User: The target is an Hcp1 family type VI secretion system effector from Burkholderiaceae: MSSDNIMKTMKVDTITGESQLQGATGEIDLFAFDFSAHKPTDHRGPGLAESGAPYVTPVSVSFVVCGATPPLKQNFFKGTTFKTVVLKEYKTDQNNAPKPFRTVTLTDAQIQSIQNNDMTGSLTFVFKKLEEEFFTQDTVSNVLKSAGKVSFDMLTKTAA

The starting design is a 93-residue minibinder: SEEEEELRDIVRRLRFPMLMYFQFVEENPSEEEKKEKLREMLNSLIPETREKLKKYVKKFSVDELVEIFKEFLGPSVSEEKIREMVEYLKEVL

This is the structural model for those sequences.
């Protein structure tokens, strides 16, 4: 990744952050977020055999401590279920407004853990459903177009 | 002063973009690469915030800016690196 010009934010339903990124007013700036998907595999026969339903790990988030940190912690202690949490990645450059190229939407999310020092916070989200969407920019119109969407419901173990 | 307090609020809100800049600086880029990254960071900001930052970077001295930025970026970033960024800000804004 030669440019390293990716900015990241999250929008946690009902919680206001302090991002100054164009298109992310009131969101929370992130250093990173990640998750992984796994499927148990049975190795006893020739070829690959599926042995269990896939699952997605909790989403790990490293965020900037800001005015959103106290309400994030308060909602953690209350056991709040947030209707949506949206995590976004943007491309930036010297001339154009930031362009989102990936979104991850969590439905019915709860904070599983949260901690911070004076500058950096870390938290994990558990959730009922995860959706991930990628975008590309139309070279003619400069309008973002969906390049694909992936979803998984943790409760029903179904993809849609 | 009232202007100094407004600058503090702006710098507090910009702590993250500035920390991302310093994370890039840790990779030992060239002077021109640092300035380019700084221009990119500034261009990503809400226009109102960028214009206010420009106003105060022009108004305050390097030493005054360093003291204010240090309040929000220390202890993670050295004063030497903060001073360098301030000098670049006065050049690119």
């Amino acid at each position: 990744m030669s440019s390293d010009n990716i900015m990241k934010t999250m929008k946690v339903d009902t919680i206001t952050g302090e991002s100054q990124l164009q298109g992310a007013t009131g969101e929370i700036d992130l250093f990173a977020f990640d998750f992984s998907a796994h499927k148990p595999t049975d190795h006893r026969g020739p070829g690959l055999a599926e042995s269990g339903a896939p699952y997605v790990t909790p989403v790990s988030v490293s965020f900037v401590v800001c005015g959103a940190t106290p309400p994030l912690k308060q909602n953690f202690f209350k056991g709040t279920t947030f209707k949506t949490v949206v995590l976004k990645e943007y491309k930036t450059d010297q001339n154009n407004a930031p362009k989102p190229f990936r979104t991850v939407t969590l439905t019915d999310a709860q904070i599983q853990s949260i901690q911070n020092n004076d500058m950096t916070g870390s938290l994990t989200f558990v959730f009922k459903k995860l959706e991930e969407e990628f975008f590309t920019q139309d070279t003619v119109s400069n309008v973002l177009k969906s390049a694909g969407k992936v979803s998984f419901d943790m409760l029903t173990k179904t993809a849609a | 002063s009232e202007e100094e307090e407004e600058l503090r609020d702006i710098v507090r809100r910009l702590r993250f973009p500035m920390l991302m800049y310093f994370q890039f600086v840790e990779e030992n880029p060239s002077e021109e690469e640092k300035k380019e990254k700084l221009r990119e960071m500034l261009n990503s900001l809400i226009p109102e915030t960028r214009e206010k930052l420009k106003k105060y970077v022009k108004k305050f001295s390097v030493d005054e800016l360093v003291e204010i930025f240090k309040e929000f970026l220390g202890p993670s970033v050295s004063e030497e690196k903060i001073r360098e960024m301030v000098e670049y800000l006065k050049e690119v804004l």

How does it sit on the target?

Expert: It binds mainly through two helices and a loop. On helix 1, Phe16 rests against the target's Met7, Asp29, Leu30, Phe31 and Val64, while Arg12 forms a salt bridge with target Glu18. On helix 2, Glu40 and Asn43 meet the target loop running from Thr92 to Asn96. The binder's backbone from Asn43 to Ile46 hydrogen-bonds to target Gln20 and Gln22. All structures and binding changes here come from computation, not laboratory measurement.

User: The first trial mutates the binder with I46F. Summarise the consequence for binding.

Expert: Reduced binding is predicted, so the starting design remains the parent sequence, the best so far. In the loop after helix 2, Phe46 keeps isoleucine's contacts with target Gln20 and also reaches Leu21, Gln22 and Thr25. However, binder Phe16 loses target Met7, and binder Ser44 loses target Thr92. The larger ring may shift the binder's seating.

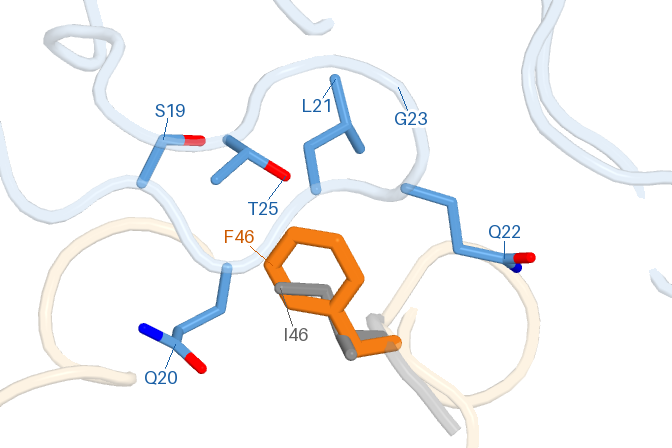
I46F near target Gln20, Leu21, Gln22 and Thr25, with the old side chain gray, the new one orange and target residues blue. Each close-up shows one of several predicted models, with close polar atoms joined by dashes; the text goes by what most predictions agree on, which may be fewer bonds.

User: Compared with the parent sequence, does N43K improve binding?

Expert: No, predicted binding is on a par. Lysine gives up Asn43's hydrogen bonds to the backbone of target Asp93, Gln94 and Asn96, but lies along Gln94, Asn95 and Asn96. Packing by its long side chain may compensate.

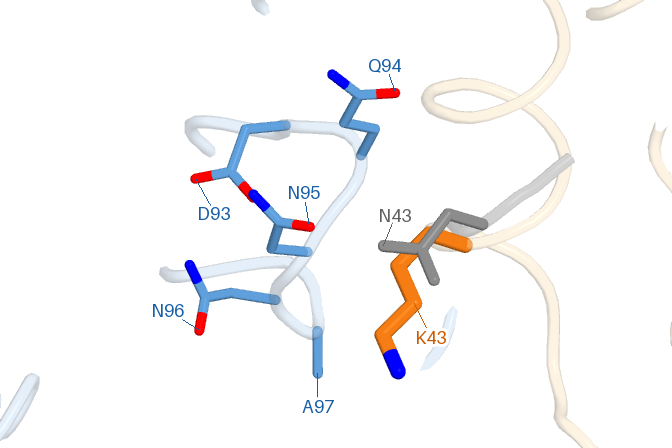
N43K beside the target stretch from Asp93 to Ala97.

User: Claim: K37Q binds better than the parent sequence. Agree or disagree?

Expert: Disagree; it is modelled as about equal. Lys37, on helix 2, hydrogen-bonds to the backbone of target Asp4, whereas glutamine only grazes Ser3. That bond appears dispensable.

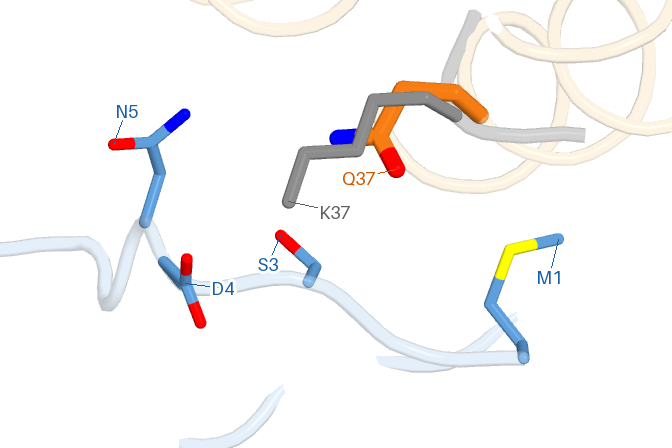
K37Q with target Met1, Ser3, Asp4 and Asn5.

User: Would L73Y be expected to raise or lower binding?

Expert: Lower it, most likely. Neither leucine nor tyrosine holds a lasting target contact from this spot on helix 4, so the contacts leave the drop unexplained.

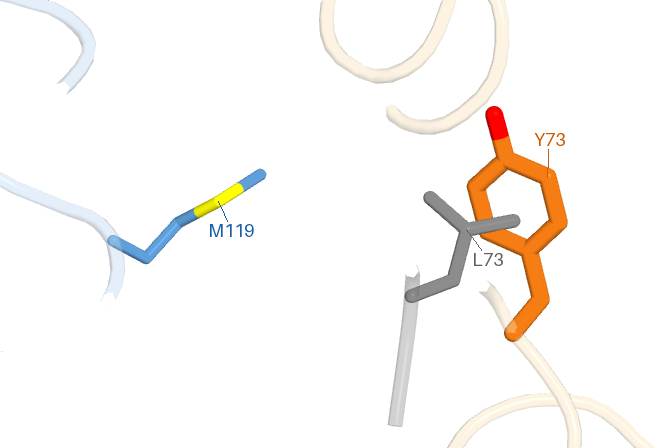
L73Y shown with target Met119.

User: Is N43D an improvement over the parent sequence?

Expert: No, it is a predicted step backward. Aspartate keeps the backbone bond to target Gln22, but loses both the hydrogen bonds and the packing along Asp93 to Asn96. Binder Arg39 and Glu40 lose contacts with that loop too. Unlike asparagine or lysine, a carboxylate cannot donate hydrogen bonds, and its charge probably sits badly among backbone carbonyls near target Asp93.

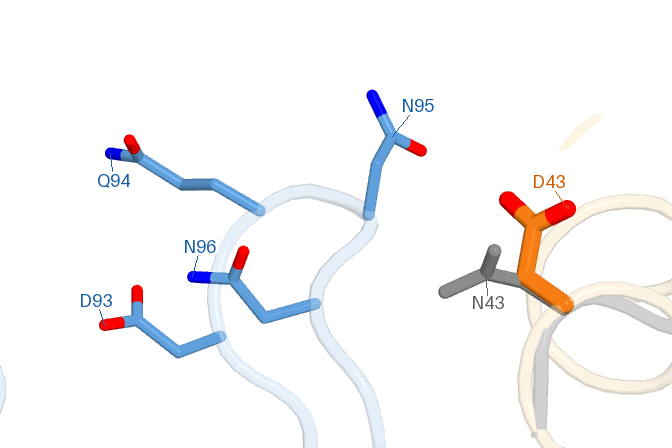
N43D beside target Asp93, Gln94, Asn95 and Asn96.

User: What does L45Y do to binding?

Expert: It reduces binding in the prediction. Leu45, in the binder's loop, contributes only a backbone bond to target Gln22. Tyrosine keeps this and adds packing on target Met7, Gln20 and Leu21. Meanwhile, binder Arg39, Asn43 and Ile46 lose their packing on target Gln94, Asn95 and Gln20, respectively, which suggests the ring fits at its neighbours' expense.

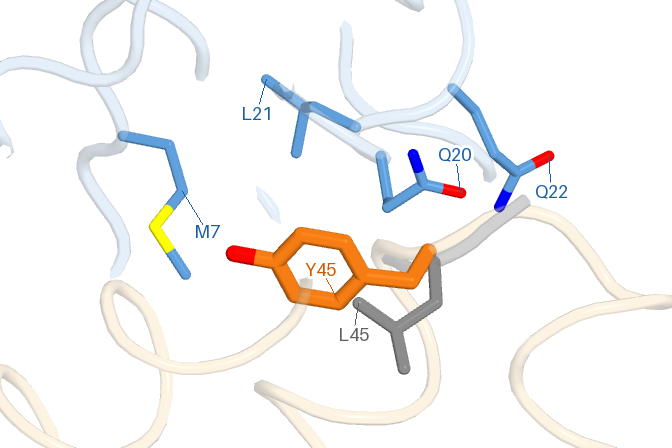
L45Y with target Met7, Gln20, Leu21 and Gln22.

User: Does binding improve with E40Q?

Expert: No, computed binding declines. Glu40 hydrogen-bonds to target Asn5 and Thr92 and packs against Asp93, while glutamine merely brushes Thr92 and Gln94. Binder Arg39 and Asn43 also lose contacts with Gln94. Despite its similar shape, the amide seems to leave helix 2 less well seated here.

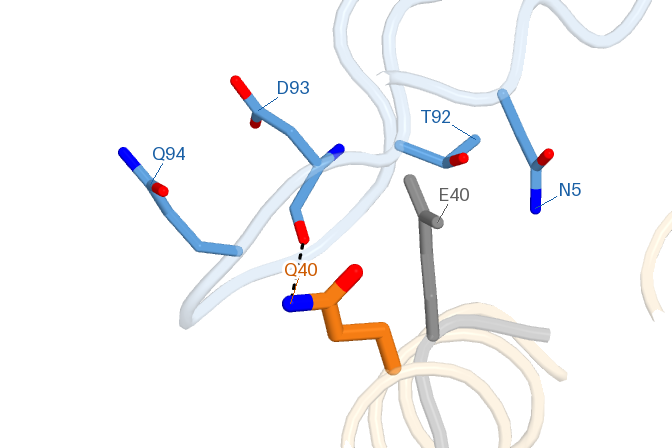
E40Q with target Asn5, Thr92, Asp93 and Gln94.

User: Claim: S44L makes a better binder. Do you agree?

Expert: I disagree; it is predicted to bind worse. At the end of helix 2, leucine keeps serine's contacts with target Gln22 and Thr92 and adds Met7 and Pro98. Yet binder Arg39, Glu40 and Asn43 each lose a contact with target Asp93 or Gln94. The extra bulk may prop the helix away from that loop.

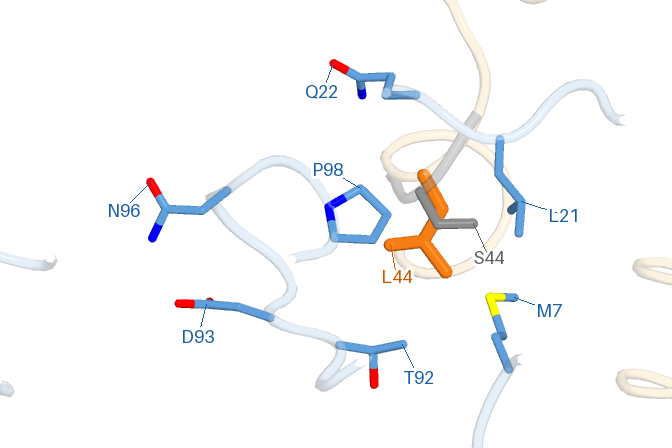
S44L among target Met7, Gln22, Thr92, Asp93 and Pro98.

User: Relative to the parent sequence, should P17H raise or lower binding?

Expert: Raise it, and by a large predicted margin. Pro17, on helix 1, has no persistent target contact, whereas histidine packs against target Met7 and Gln20. Its ring plausibly fills unused space, and replacing proline also restores a backbone NH that could steady the helix. This trial cannot separate those effects. P17H is carried forward into the parent sequence.

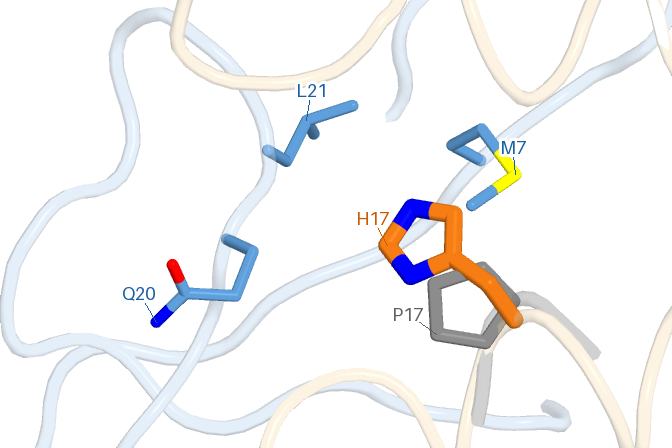
P17H with target Met7, Gln20 and Leu21.

User: With His17 in place, is L45Y an improvement?

Expert: No, it is again modelled as a step backward. Leu45 now packs on target Gln20. Tyrosine does too, and gains a backbone bond to Gln22. But binder Phe16 loses target Met7, and binder Leu19 and Met20 lose target Phe31. The ring again seems to disturb packing elsewhere, this time along helix 1.

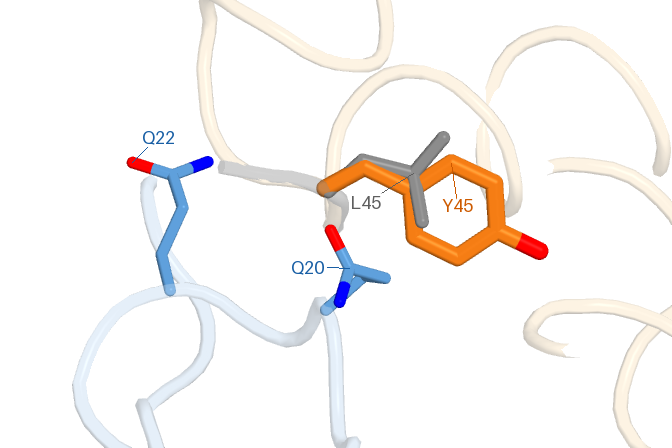
L45Y beside target Gln20 and Gln22.

User: Summarise the effect of K37E on binding.

Expert: Predicted binding is essentially unaltered. In this parent sequence, Lys37 hydrogen-bonds to target Asn5, and so does glutamate, since an asparagine amide can both donate and accept. Binder His17 loses its contact with target Met7 at no evident cost.

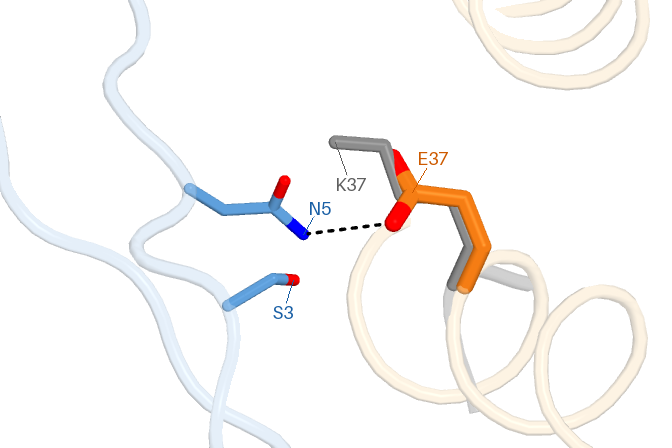
K37E near target Ser3 and Asn5.

User: Does E40S bind better than the parent sequence?

Expert: No, the two are computed to be on a par. Glu40 now packs on target Asn5, Asp93 and Gln94. Serine keeps the Asp93 packing and hydrogen-bonds to Asn5, Thr92 and the Asp93 backbone, apparently an even trade.

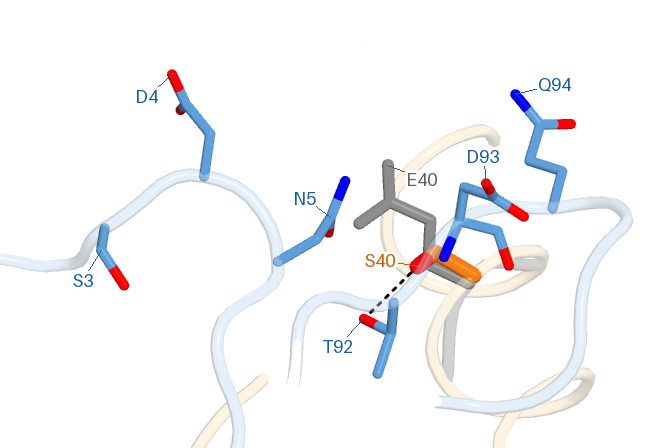
E40S with target Asn5, Thr92, Asp93 and Gln94.

User: Claim: E40P is the better binder. Agree or disagree?

Expert: Disagree; the prediction is about equal. Proline keeps glutamate's packing on target Asn5 and Asp93, though not Gln94, and has no side-chain hydrogen bonds to offer. With His17 present, neither charge nor hydrogen bonding seems essential here. Glutamine fared worse, but in a different parent sequence.

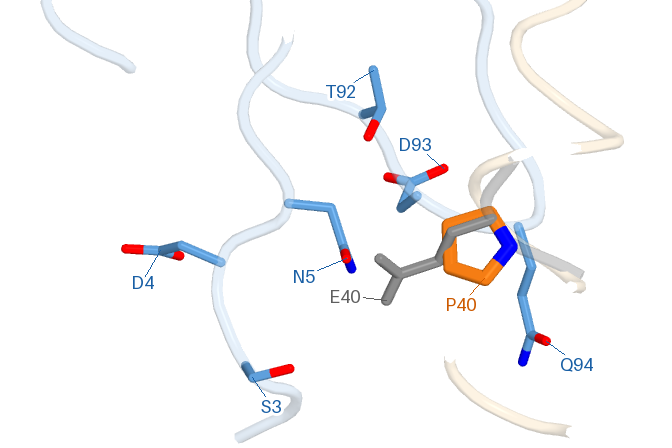
E40P with target Asn5, Thr92, Asp93 and Gln94.

User: Would K37A raise or lower binding?

Expert: Neither; binding is expected to stay about the same. Alanine drops lysine's hydrogen bond to target Asn5 and makes no regular contact in its place. Together with the glutamine and glutamate results, this suggests position 37 contributes little.

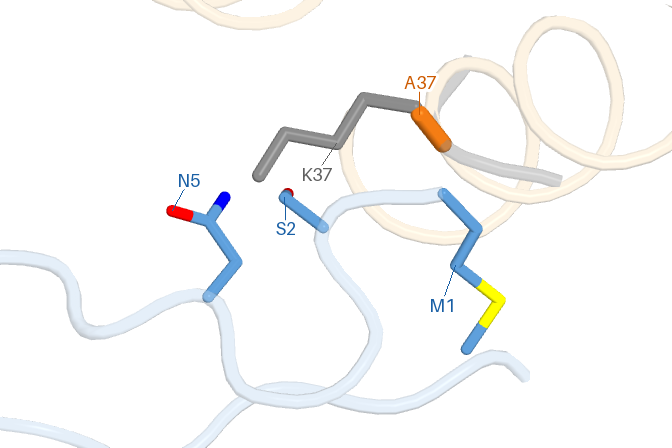
K37A with target Met1, Ser2 and Asn5.

User: Is E36H an improvement?

Expert: No, it is modelled as on par. Glu36, on helix 2, only skims target Gln94, while histidine packs against it and forms a hydrogen bond. A polar contact at the rim may gain little over contact with water.

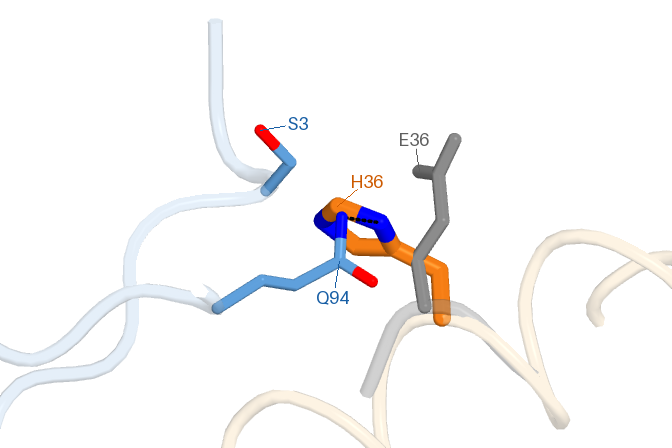
E36H near target Ser3 and Gln94.

User: What is the binding consequence of R15Y?

Expert: Weaker predicted binding. On helix 1, Arg15 hydrogen-bonds to the backbone of target Val65 and packs on Met119. Tyrosine keeps only the packing, and binder Leu19 loses its own contact with Met119. Arginine's flexible reach and multiple donors probably suit that backbone better than a rigid ring does.

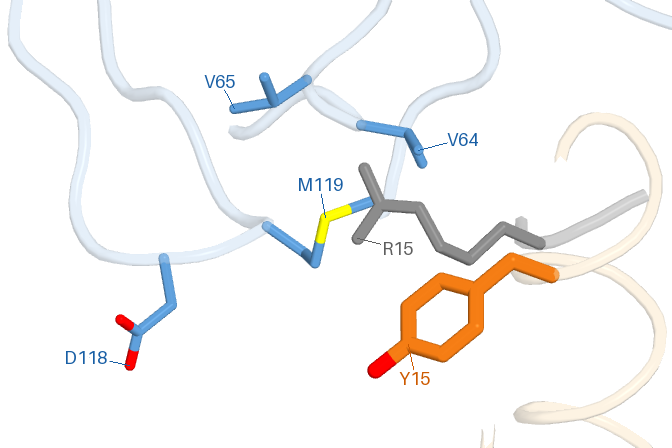
R15Y with target Val64, Val65, Asp118 and Met119.

User: Compared with the parent sequence, does L45Q improve binding?

Expert: No, binding is predicted to decline. Glutamine gains a backbone bond to target Gln22 but loses leucine's packing on Gln20. Despite some new contacts nearby, binder Phe16, Arg39 and Glu40 lose target Met7, Gln94 and Asp93, respectively. Since tyrosine also fares worse, leucine's moderate size and nonpolar character may both matter.

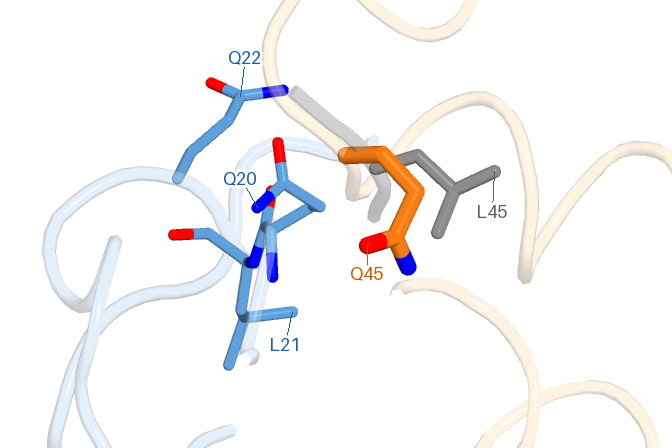
L45Q beside target Gln20, Leu21 and Gln22.

User: Claim: F16V binds better than the parent sequence. Agree or disagree?

Expert: Agree, it is predicted to bind better. Valine keeps phenylalanine's packing on target Asp29, Phe31 and Val64, while giving up Met7 and Leu30. Binder Arg15 moves its packing from target Met119 to Val64, and binder Met20 gains packing and a backbone hydrogen bond at target Asn5. Binder Ser44 and Ile46 each lose a contact, but the smaller side chain may let helix 1 settle more favorably. F16V is carried forward.

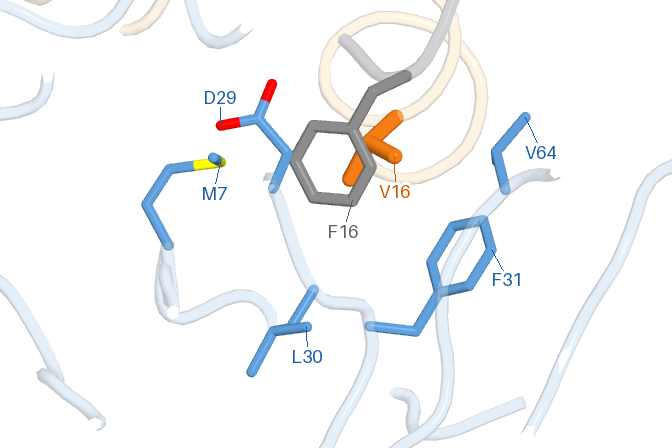
F16V with target Met7, Asp29, Leu30, Phe31 and Val64.

User: Which design is best overall?

Expert: The P17H/F16V variant, which has a confidently modelled interface and far better predicted binding than the starting design: SEEEEELRDIVRRLRVHMLMYFQFVEENPSEEEKKEKLREMLNSLIPETREKLKKYVKKFSVDELVEIFKEFLGPSVSEEKIREMVEYLKEVL

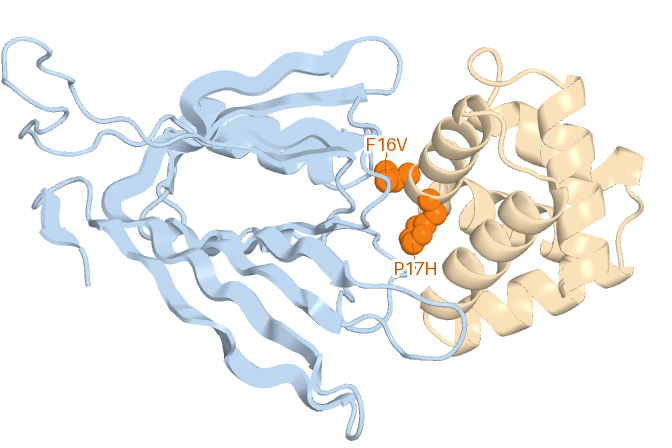
The whole final complex, with the target pale blue, the binder pale orange and the side chains changed from the start as orange spheres.

User: What does this target want from a binder?

Expert: The predictions favor a close fit of helix 1 against the target's Met7, Phe31, Val64 and Met119. That means compact, nonpolar valine at binder position 16 and histidine rather than proline at 17, with Leu19 and Met20 adding hydrophobic packing. Arg15 is preferred to tyrosine, apparently as a donor to the target's Val65 backbone, and Arg12 supplies a salt bridge to target Glu18.

Binder residues 43 to 46 provide backbone hydrogen bonds to target Gln20 and Gln22. Here the predictions favor a small Ser44 and aliphatic Leu45 and Ile46. Position 43 takes asparagine or lysine, both able to lie along the target's Gln94 loop. Position 37 is permissive, 36 accepts histidine, and 40 accepts serine or proline once His17 is present.

They disfavor aspartate at 43, glutamine at 45 and, at least in the starting design, glutamine at 40 and tyrosine at 73. Above all, they argue against extra bulk at 44 to 46, where new local contacts repeatedly come with losses elsewhere and weaker predicted binding.